Nanobody mutations at the surface of TFB5

TFB5 is a small subunit of the general transcription and DNA repair factor IIH, and the version used here comes from the Dothideomycetidae fungi. The site is a beta strand and the helices beside it, where exposed backbone and hydrophobic side chains lie among charged ones.

Target sequence: MPRAVAGVLVECDPSIKAILIKIDTEHNHDFIVEDIDDEHVLVKNMKQDELKRLLKEALKDTVKEPEEGSESD

Starting nanobody: EVQLVESGGGVVQPGGSLRLSCAASGFTVLPDYMYWYRQAAGIERELIASISLGGSTEYVDSVKGRFTISRDNSENTMYLQMNSLRAEDTGLYYCASTVIELWGGHGTKLLYWGQGTLVTVSS

A model of the two together, with the target as the first chain:
Amino acid sequence: MPRAVAGVLVECDPSIKAILIKIDTEHNHDFIVEDIDDEHVLVKNMKQDELKRLLKEALKDTVKEPEEGSESD
Amino acid sequence: EVQLVESGGGVVQPGGSLRLSCAASGFTVLPDYMYWYRQAAGIERELIASISLGGSTEYVDSVKGRFTISRDNSENTMYLQMNSLRAEDTGLYYCASTVIELWGGHGTKLLYWGQGTLVTVSS
């Protein structure tokens, strides 16, 4: 039975992608379906929100994110 | 969760018409761009039409004048009107959309895909 590819293609900065890969490795590869190139990764649809949250947590110790300076959240 | 669901595919004779729909749900903002792609057997998926949030459209030469892309932002639904269909138009038709979000303070482009709807033009 052919399987439809389930995933959202994420295009992001290589430094951000590297952190996403580390998070995925730490969680038994539960998030990333395919590592495509330096700026692209295919993430499971159902897991993208959790991955985004974990990225925000991972960045708290290294980079402060300006929460009020963004146009829309 | 974000979902794109195509419908309207079917079997049609050469010269016939079909109208495809793509219903988008789960988006918190309207997608910046929506697209129709098609994939014939043994060929890579190709972009055939695009439409921006503001209504600007682009088409590949092979469908210009025959296909019309449109979107209804109030229902977050995109359409593809296909006229003068040819056997070469046979394939699986996918809708897609892009949204830009901030991930870790960086602009991040998210491309979502539907599962496709089959169009068969039998000669």

The nanobody meets the site mainly through its CDR3 loop, where all the mutations sit. Each round changes the best design so far, called the reference, and is compared with it. All structures and binding effects here come from computation, not experiment.

Round 1 makes K109A, and predicted affinity falls. The binder's Lys109 forms a backbone-to-backbone hydrogen bond with the target's Glu11, whereas the alanine variant cannot be placed reliably on the target. Alanine has the same backbone, so that bond does not explain the result, though a positive charge near the glutamate may matter.

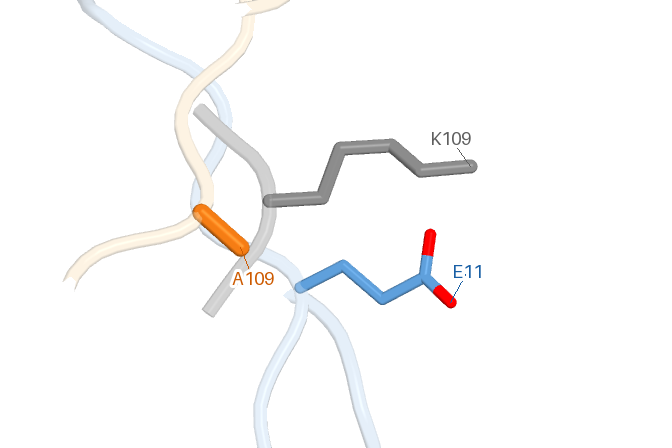
K109A laid onto the reference pose, with the old side chain in gray, the new one in orange and the target's Glu11 in blue. The close-ups each come from a single predicted structure, whose polar contacts are dashed; the text counts only contacts that most of the models share.

Round 2 tries L110D, which is expected to give a weaker binder. Leu110 rests against the target's Val8 and Val10, and with aspartate there is no convincing bound arrangement. A charged group is probably costly to bury against two valines, which cannot replace the water it gives up.

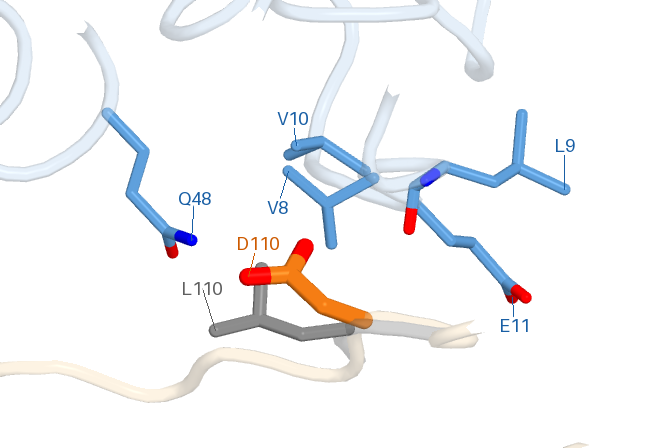
L110D laid onto the reference pose, beside the target's Val8, Leu9 and Val10.

In round 3, Y112N has a negative predicted effect. Tyr112 lies against the target's Val8 and Gln48 and hydrogen bonds to the latter, while the variant's placement is uncertain. Asparagine can form hydrogen bonds too, but likely lacks the reach and broad face of the ring.

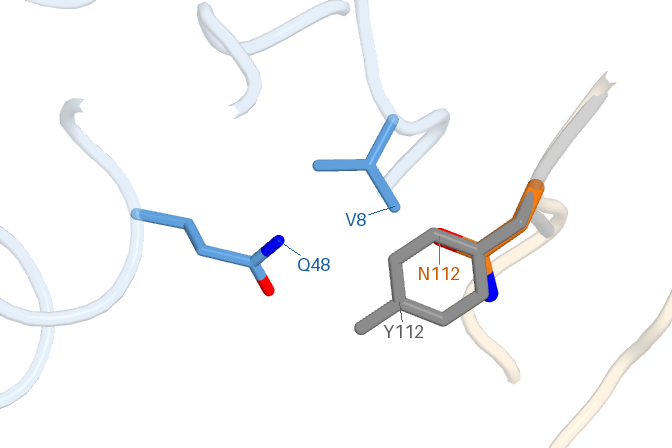
Y112N laid onto the reference pose, with the target's Val8 and Gln48.

Round 4 tests Y112R, and predicted affinity drops. No dependable complex emerges to replace the tyrosine's contacts with the target's Val8 and Gln48. Arginine is long and polar, so reach and hydrogen bonding alone seem insufficient. The starting design remains the reference.

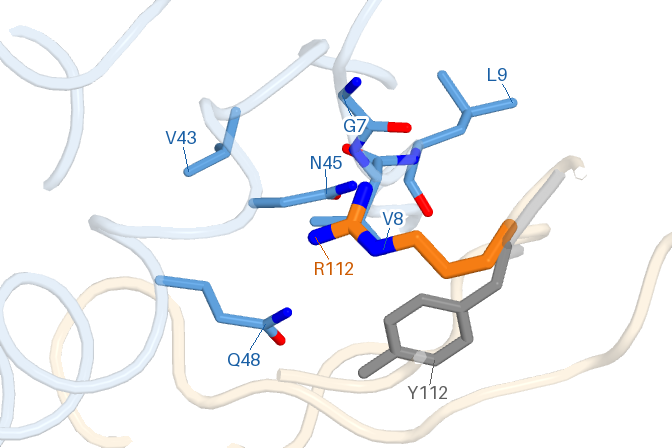
Y112R laid onto the reference pose, near the target's Val8, Asn45 and Gln48.

Round 5 makes G107K, and predicted affinity rises. Glycine only grazes the target's Glu11, and lysine does little more with Glu11 and Cys12, so direct contacts do not account for the gain. Longer-range attraction to acidic residues or a less flexible loop could contribute. This variant becomes the reference.

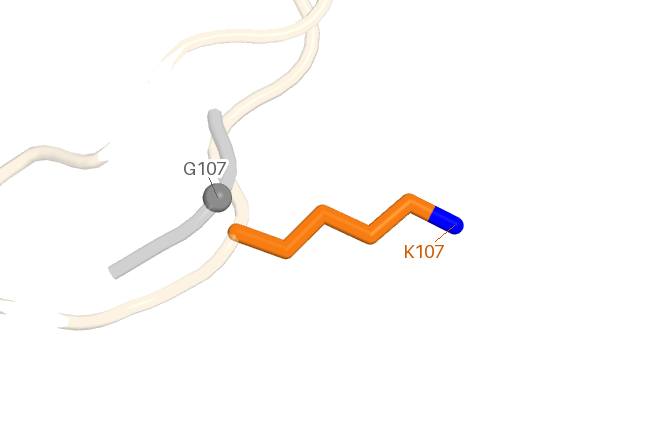
G107K in close-up, with no target residue near enough to be drawn.

With T108I in round 6, predicted affinity is about unchanged. Both side chains sit against the target's Cys12, suggesting that threonine's hydroxyl is dispensable. Elsewhere, the binder's Trp103 trades target Val10 for Leu51, and its His106 leaves target Asp13. The reference keeps threonine.

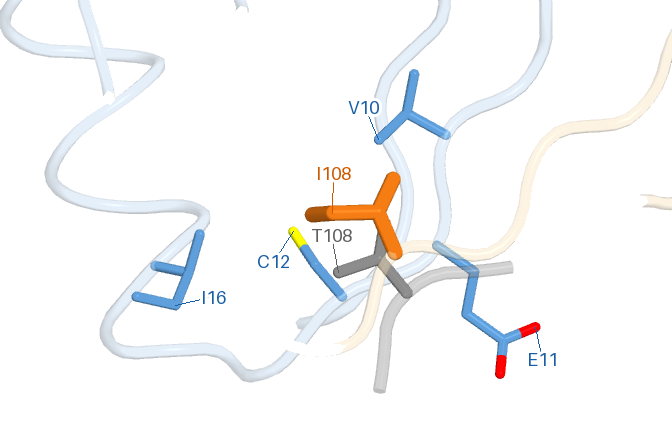
T108I beside the target's Val10, Glu11, Cys12 and Ile16.

Round 7 tries T108W, and predicted affinity falls sharply. Where threonine fits against the target's Cys12, tryptophan leaves the nanobody without a reliable docking position. Since isoleucine is tolerated, the likely problem is the bulk of the double ring.

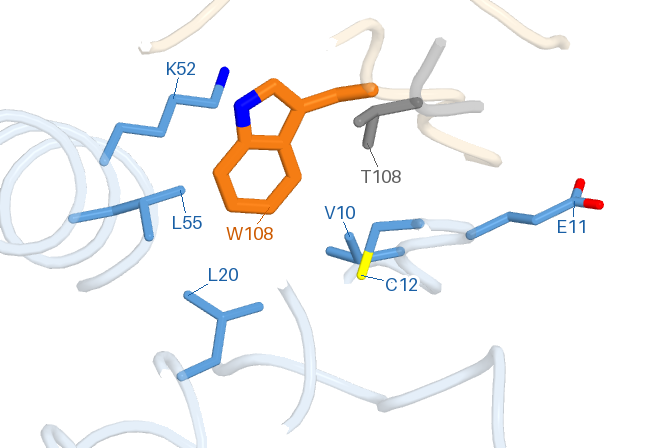
T108W among the target's Val10, Cys12, Leu20 and Leu55.

The round 8 variant, L110I, is expected to be a much weaker binder. Leucine's contacts with the target's Val8 and Val10 give way to an uncertain placement. The two residues are equal in size and both hydrophobic, but isoleucine branches next to the backbone, a shape that may fit poorly against this strand.

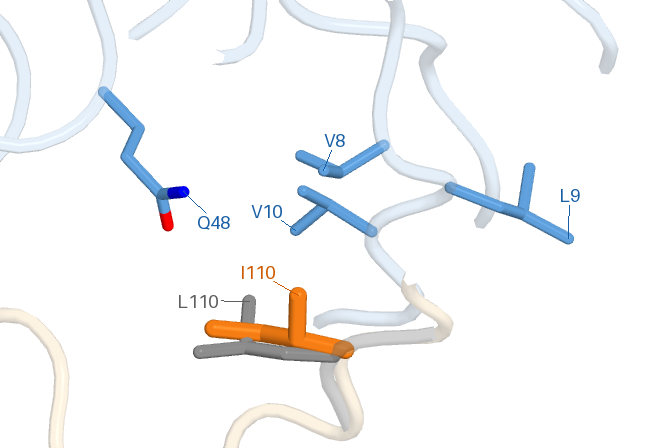
L110I with the target's Val8, Leu9, Val10 and Gln48.

Round 9 introduces E101W, and the predicted effect is negative. Glu101 forms a salt bridge with the target's Lys52, while tryptophan instead leans on Lys52, Leu55 and Lys56, and the nanobody shifts. Binder Trp103 moves from target Val10 and Leu20 to Lys56 and Leu59, binder Leu110 loses target Val10, and binder His106 gains a hydrogen bond to target Asp13. The new contacts apparently do not repay the lost charge pair and strand packing.

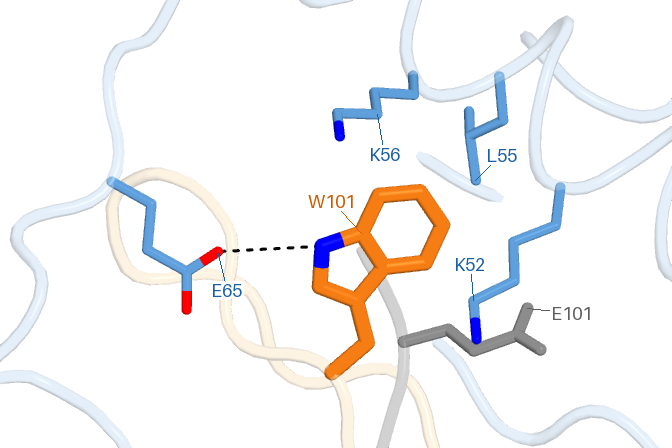
E101W with the old binder laid onto the new pose, near the target's Lys52, Leu55 and Lys56.

Round 10 introduces L110W, and the predicted effect is positive. Tryptophan keeps leucine's contacts with the target's Val8 and Val10 and also reaches Lys52, so its broad ring plausibly helps by spanning strand and helix. Binder Trp103 exchanges target Val10 and Leu20 for Lys56 and Leu59, and binder His106 hydrogen bonds to target Asp13. Those two adjustments also accompany E101W, so they are unlikely to be the whole explanation. L110W joins G107K in the reference.

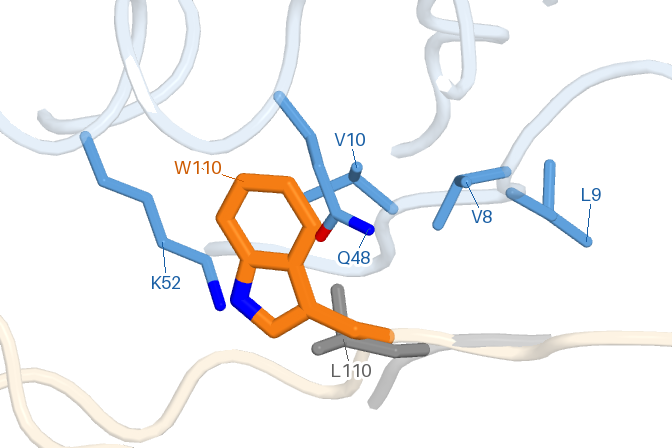
L110W beside the target's Val8, Val10, Gln48 and Lys52.

In round 11, Y112H leaves predicted affinity roughly level. Histidine retains the contact with the target's Val8 and the hydrogen bond to Gln48, while the binder's Trp110 takes over the packing against that glutamine. A smaller aromatic ring with a polar atom seems able to do tyrosine's job. The reference keeps Tyr112.

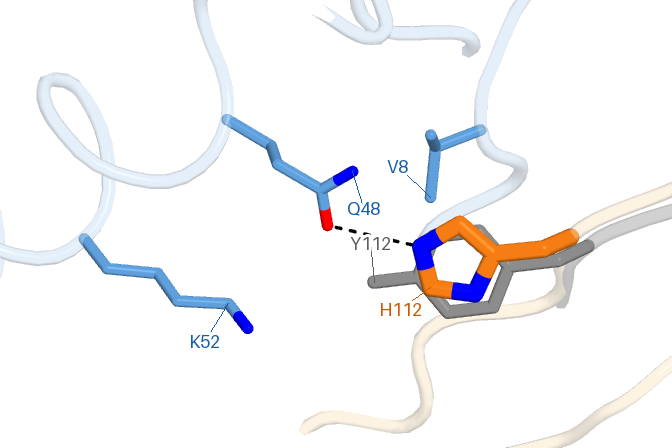
Y112H with the target's Val8, Gln48 and Lys52.

Round 12 makes G104Y, which is expected to give a stronger binder. Glycine scarcely reaches the target's Leu59 and Asp73, whereas tyrosine lies across Leu59, Lys60 and Val63. The ring probably helps by covering helical surface that glycine leaves bare. Binder His106 swaps its bond to target Asp13 for contact with Leu59, binder Trp110 reaches target Leu51, and binder Tyr112 adds a hydrogen bond to target Lys52. The mutation is carried forward.

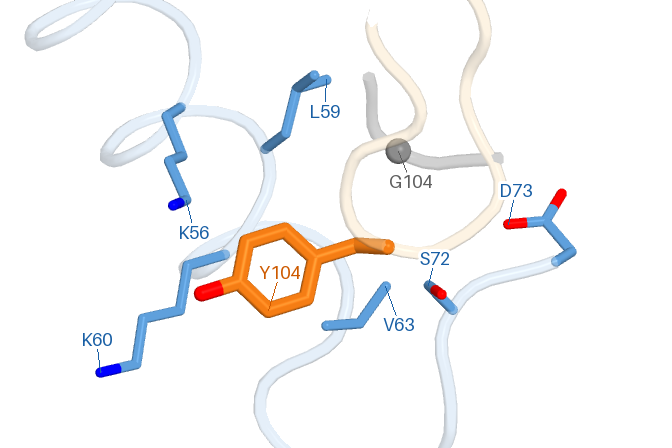
G104Y near the target's Lys56, Leu59, Lys60 and Val63.

Round 13 tests T108S, and predicted affinity falls steeply. Threonine presses against the target's Cys12, but serine only brushes Val10, Glu11 and Cys12. The loop also loses contacts with the target's Lys60 and Leu51, and binder His106 parts from target Leu59. Given that isoleucine is tolerated and tryptophan is not, a compact side chain branched near the backbone appears to seat the loop.

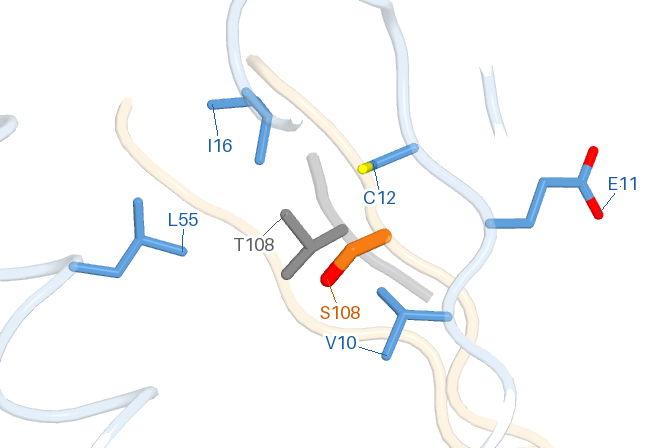
T108S beside the target's Val10, Glu11 and Cys12.

Y112I, in round 14, has a strongly negative predicted effect. Isoleucine makes only glancing contact with the target's Val8 and Gln48 and cannot supply tyrosine's hydrogen bonds to Gln48 and Lys52. The nanobody moves, and although its Trp110 picks up target Gln48, that seems a poor substitute.

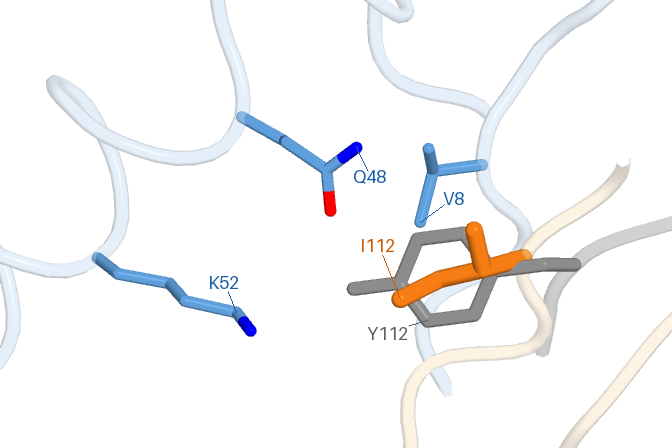
Y112I with the target's Val8, Gln48 and Lys52.

Round 15 tries Y112M, and the variant is expected to be a far weaker binder. Methionine hardly meets the target's Gln48 and loses tyrosine's other contacts. As the nanobody shifts, its Trp110 gains target Gln48, but its framework residues Glu1 and Val2 let go of target Met46 and Asn45. Hydrophobic character alone, even in a flexible chain, appears inadequate at 112.

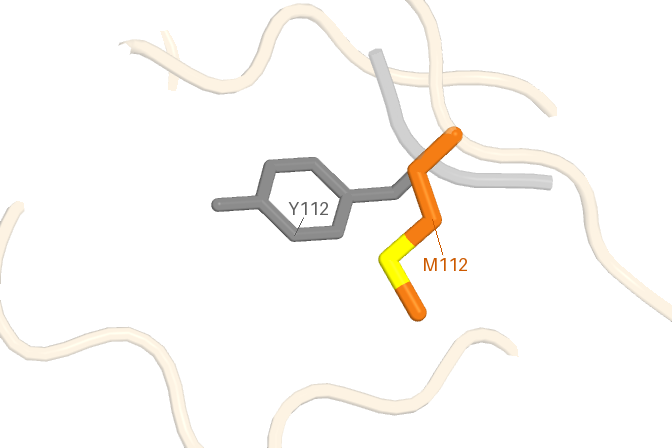
Y112M with the old binder laid onto the new pose and no target residue close enough to be drawn.

Round 16 makes W110L, and predicted affinity falls by a wide margin. The restored leucine still touches the target's Val8 and Val10 but misses Leu51 and Lys52. The binding position changes, with binder Trp103 returning from target Lys56 and Leu59 to Val10 and Leu20, and binder Tyr104 slipping from target Lys60 to Lys56. This supports the idea that the large ring both links strand to helix and positions its neighbors.

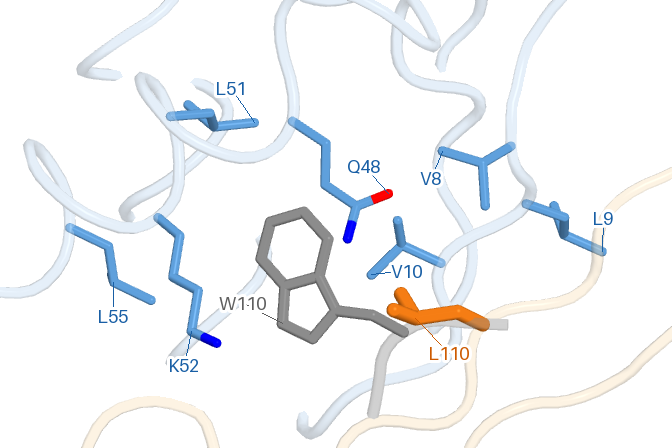
W110L among the target's Val8, Val10, Leu51 and Lys52.

In round 17, H106N lowers predicted affinity. Histidine touches both Ile16 and Leu59 on the target, while asparagine keeps only Ile16, perhaps because it is too small to span them. Binder Glu101 gains packing against target Lys52, but binder Tyr112 loses its hydrogen bond to that lysine, and binder Trp110 loses target Leu51.

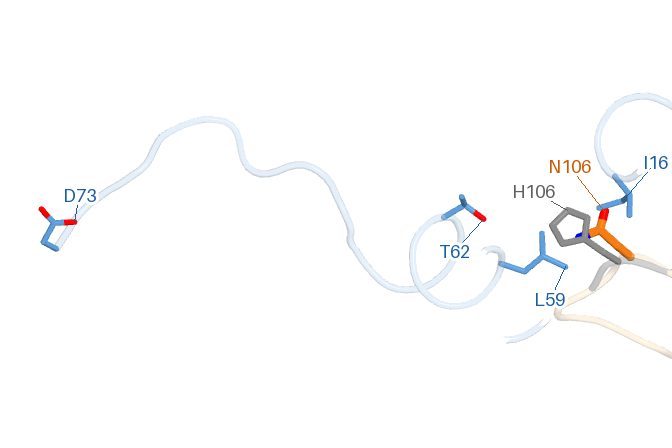
H106N near the target's Ile16, Leu59 and Thr62.

Round 18 tests E101R, and the predicted effect is negative. The salt bridge to the target's Lys52 becomes a close meeting of two positive charges, which presumably repel. The nanobody shifts, with its His106 trading target Leu59 for a hydrogen bond to Asp13, and its Tyr104 and Trp110 losing target Lys60 and Leu51, respectively. The reference keeps glutamate.

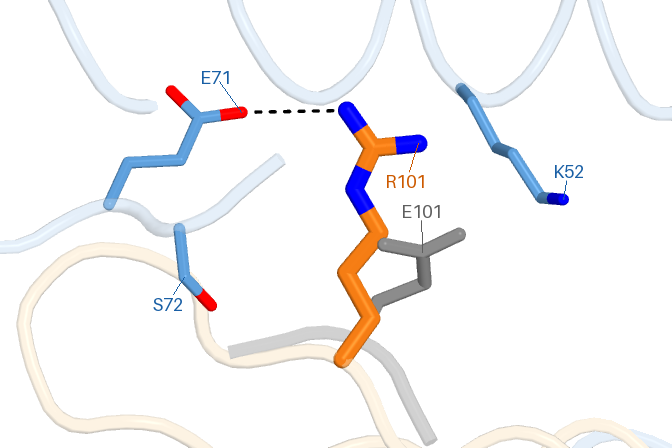
E101R with the target's Lys52, Glu71 and Ser72.

The best design of the series is the round 12 variant, carrying G104Y, G107K and L110W. Its predicted affinity is far above that of the starting nanobody, and its interface is modelled with confidence.

Its sequence: EVQLVESGGGVVQPGGSLRLSCAASGFTVLPDYMYWYRQAAGIERELIASISLGGSTEYVDSVKGRFTISRDNSENTMYLQMNSLRAEDTGLYYCASTVIELWYGHKTKWLYWGQGTLVTVSS

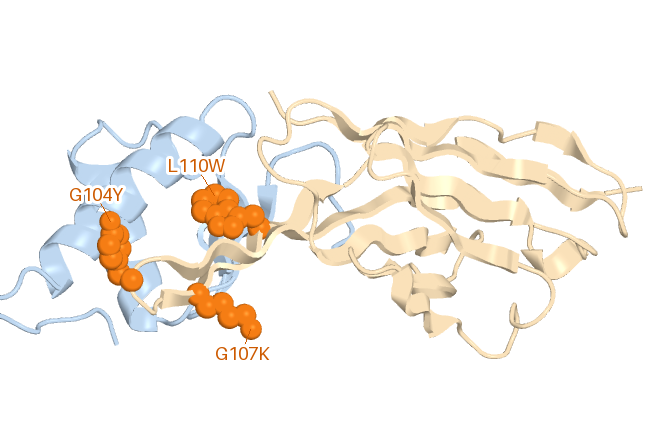
The whole final complex, with the target in pale blue, the binder in pale orange and the side chains from G104Y, G107K and L110W as orange spheres.

Against TFB5, the predictions favor a loop that pairs with the target's strand and spreads aromatic rings over the adjoining helices. Binder Lys109 and Leu111 supply backbone hydrogen bonds to target Glu11 and Leu9, and a tryptophan at 110 connects target Val8 and Val10 with Leu51 and Lys52. The binder's Trp103, Tyr104 and His106 cover the helical surface around target Leu59. Binder position 112 does best with an aromatic ring that can hydrogen bond to target Gln48, position 101 with an acidic side chain facing target Lys52, and position 108 with threonine or isoleucine. Lysine is favored over glycine at 107 and over alanine at 109, for less clear reasons.

The predictions argue against giving up the salt bridge at 101, shrinking the ring at 106 to asparagine, placing serine or tryptophan at 108, putting aspartate or isoleucine at 110, or using a non-aromatic residue at 112. Even swaps that look conservative, such as T108S and L110I, carry large predicted costs, so side chains here are best chosen for shape as well as chemistry.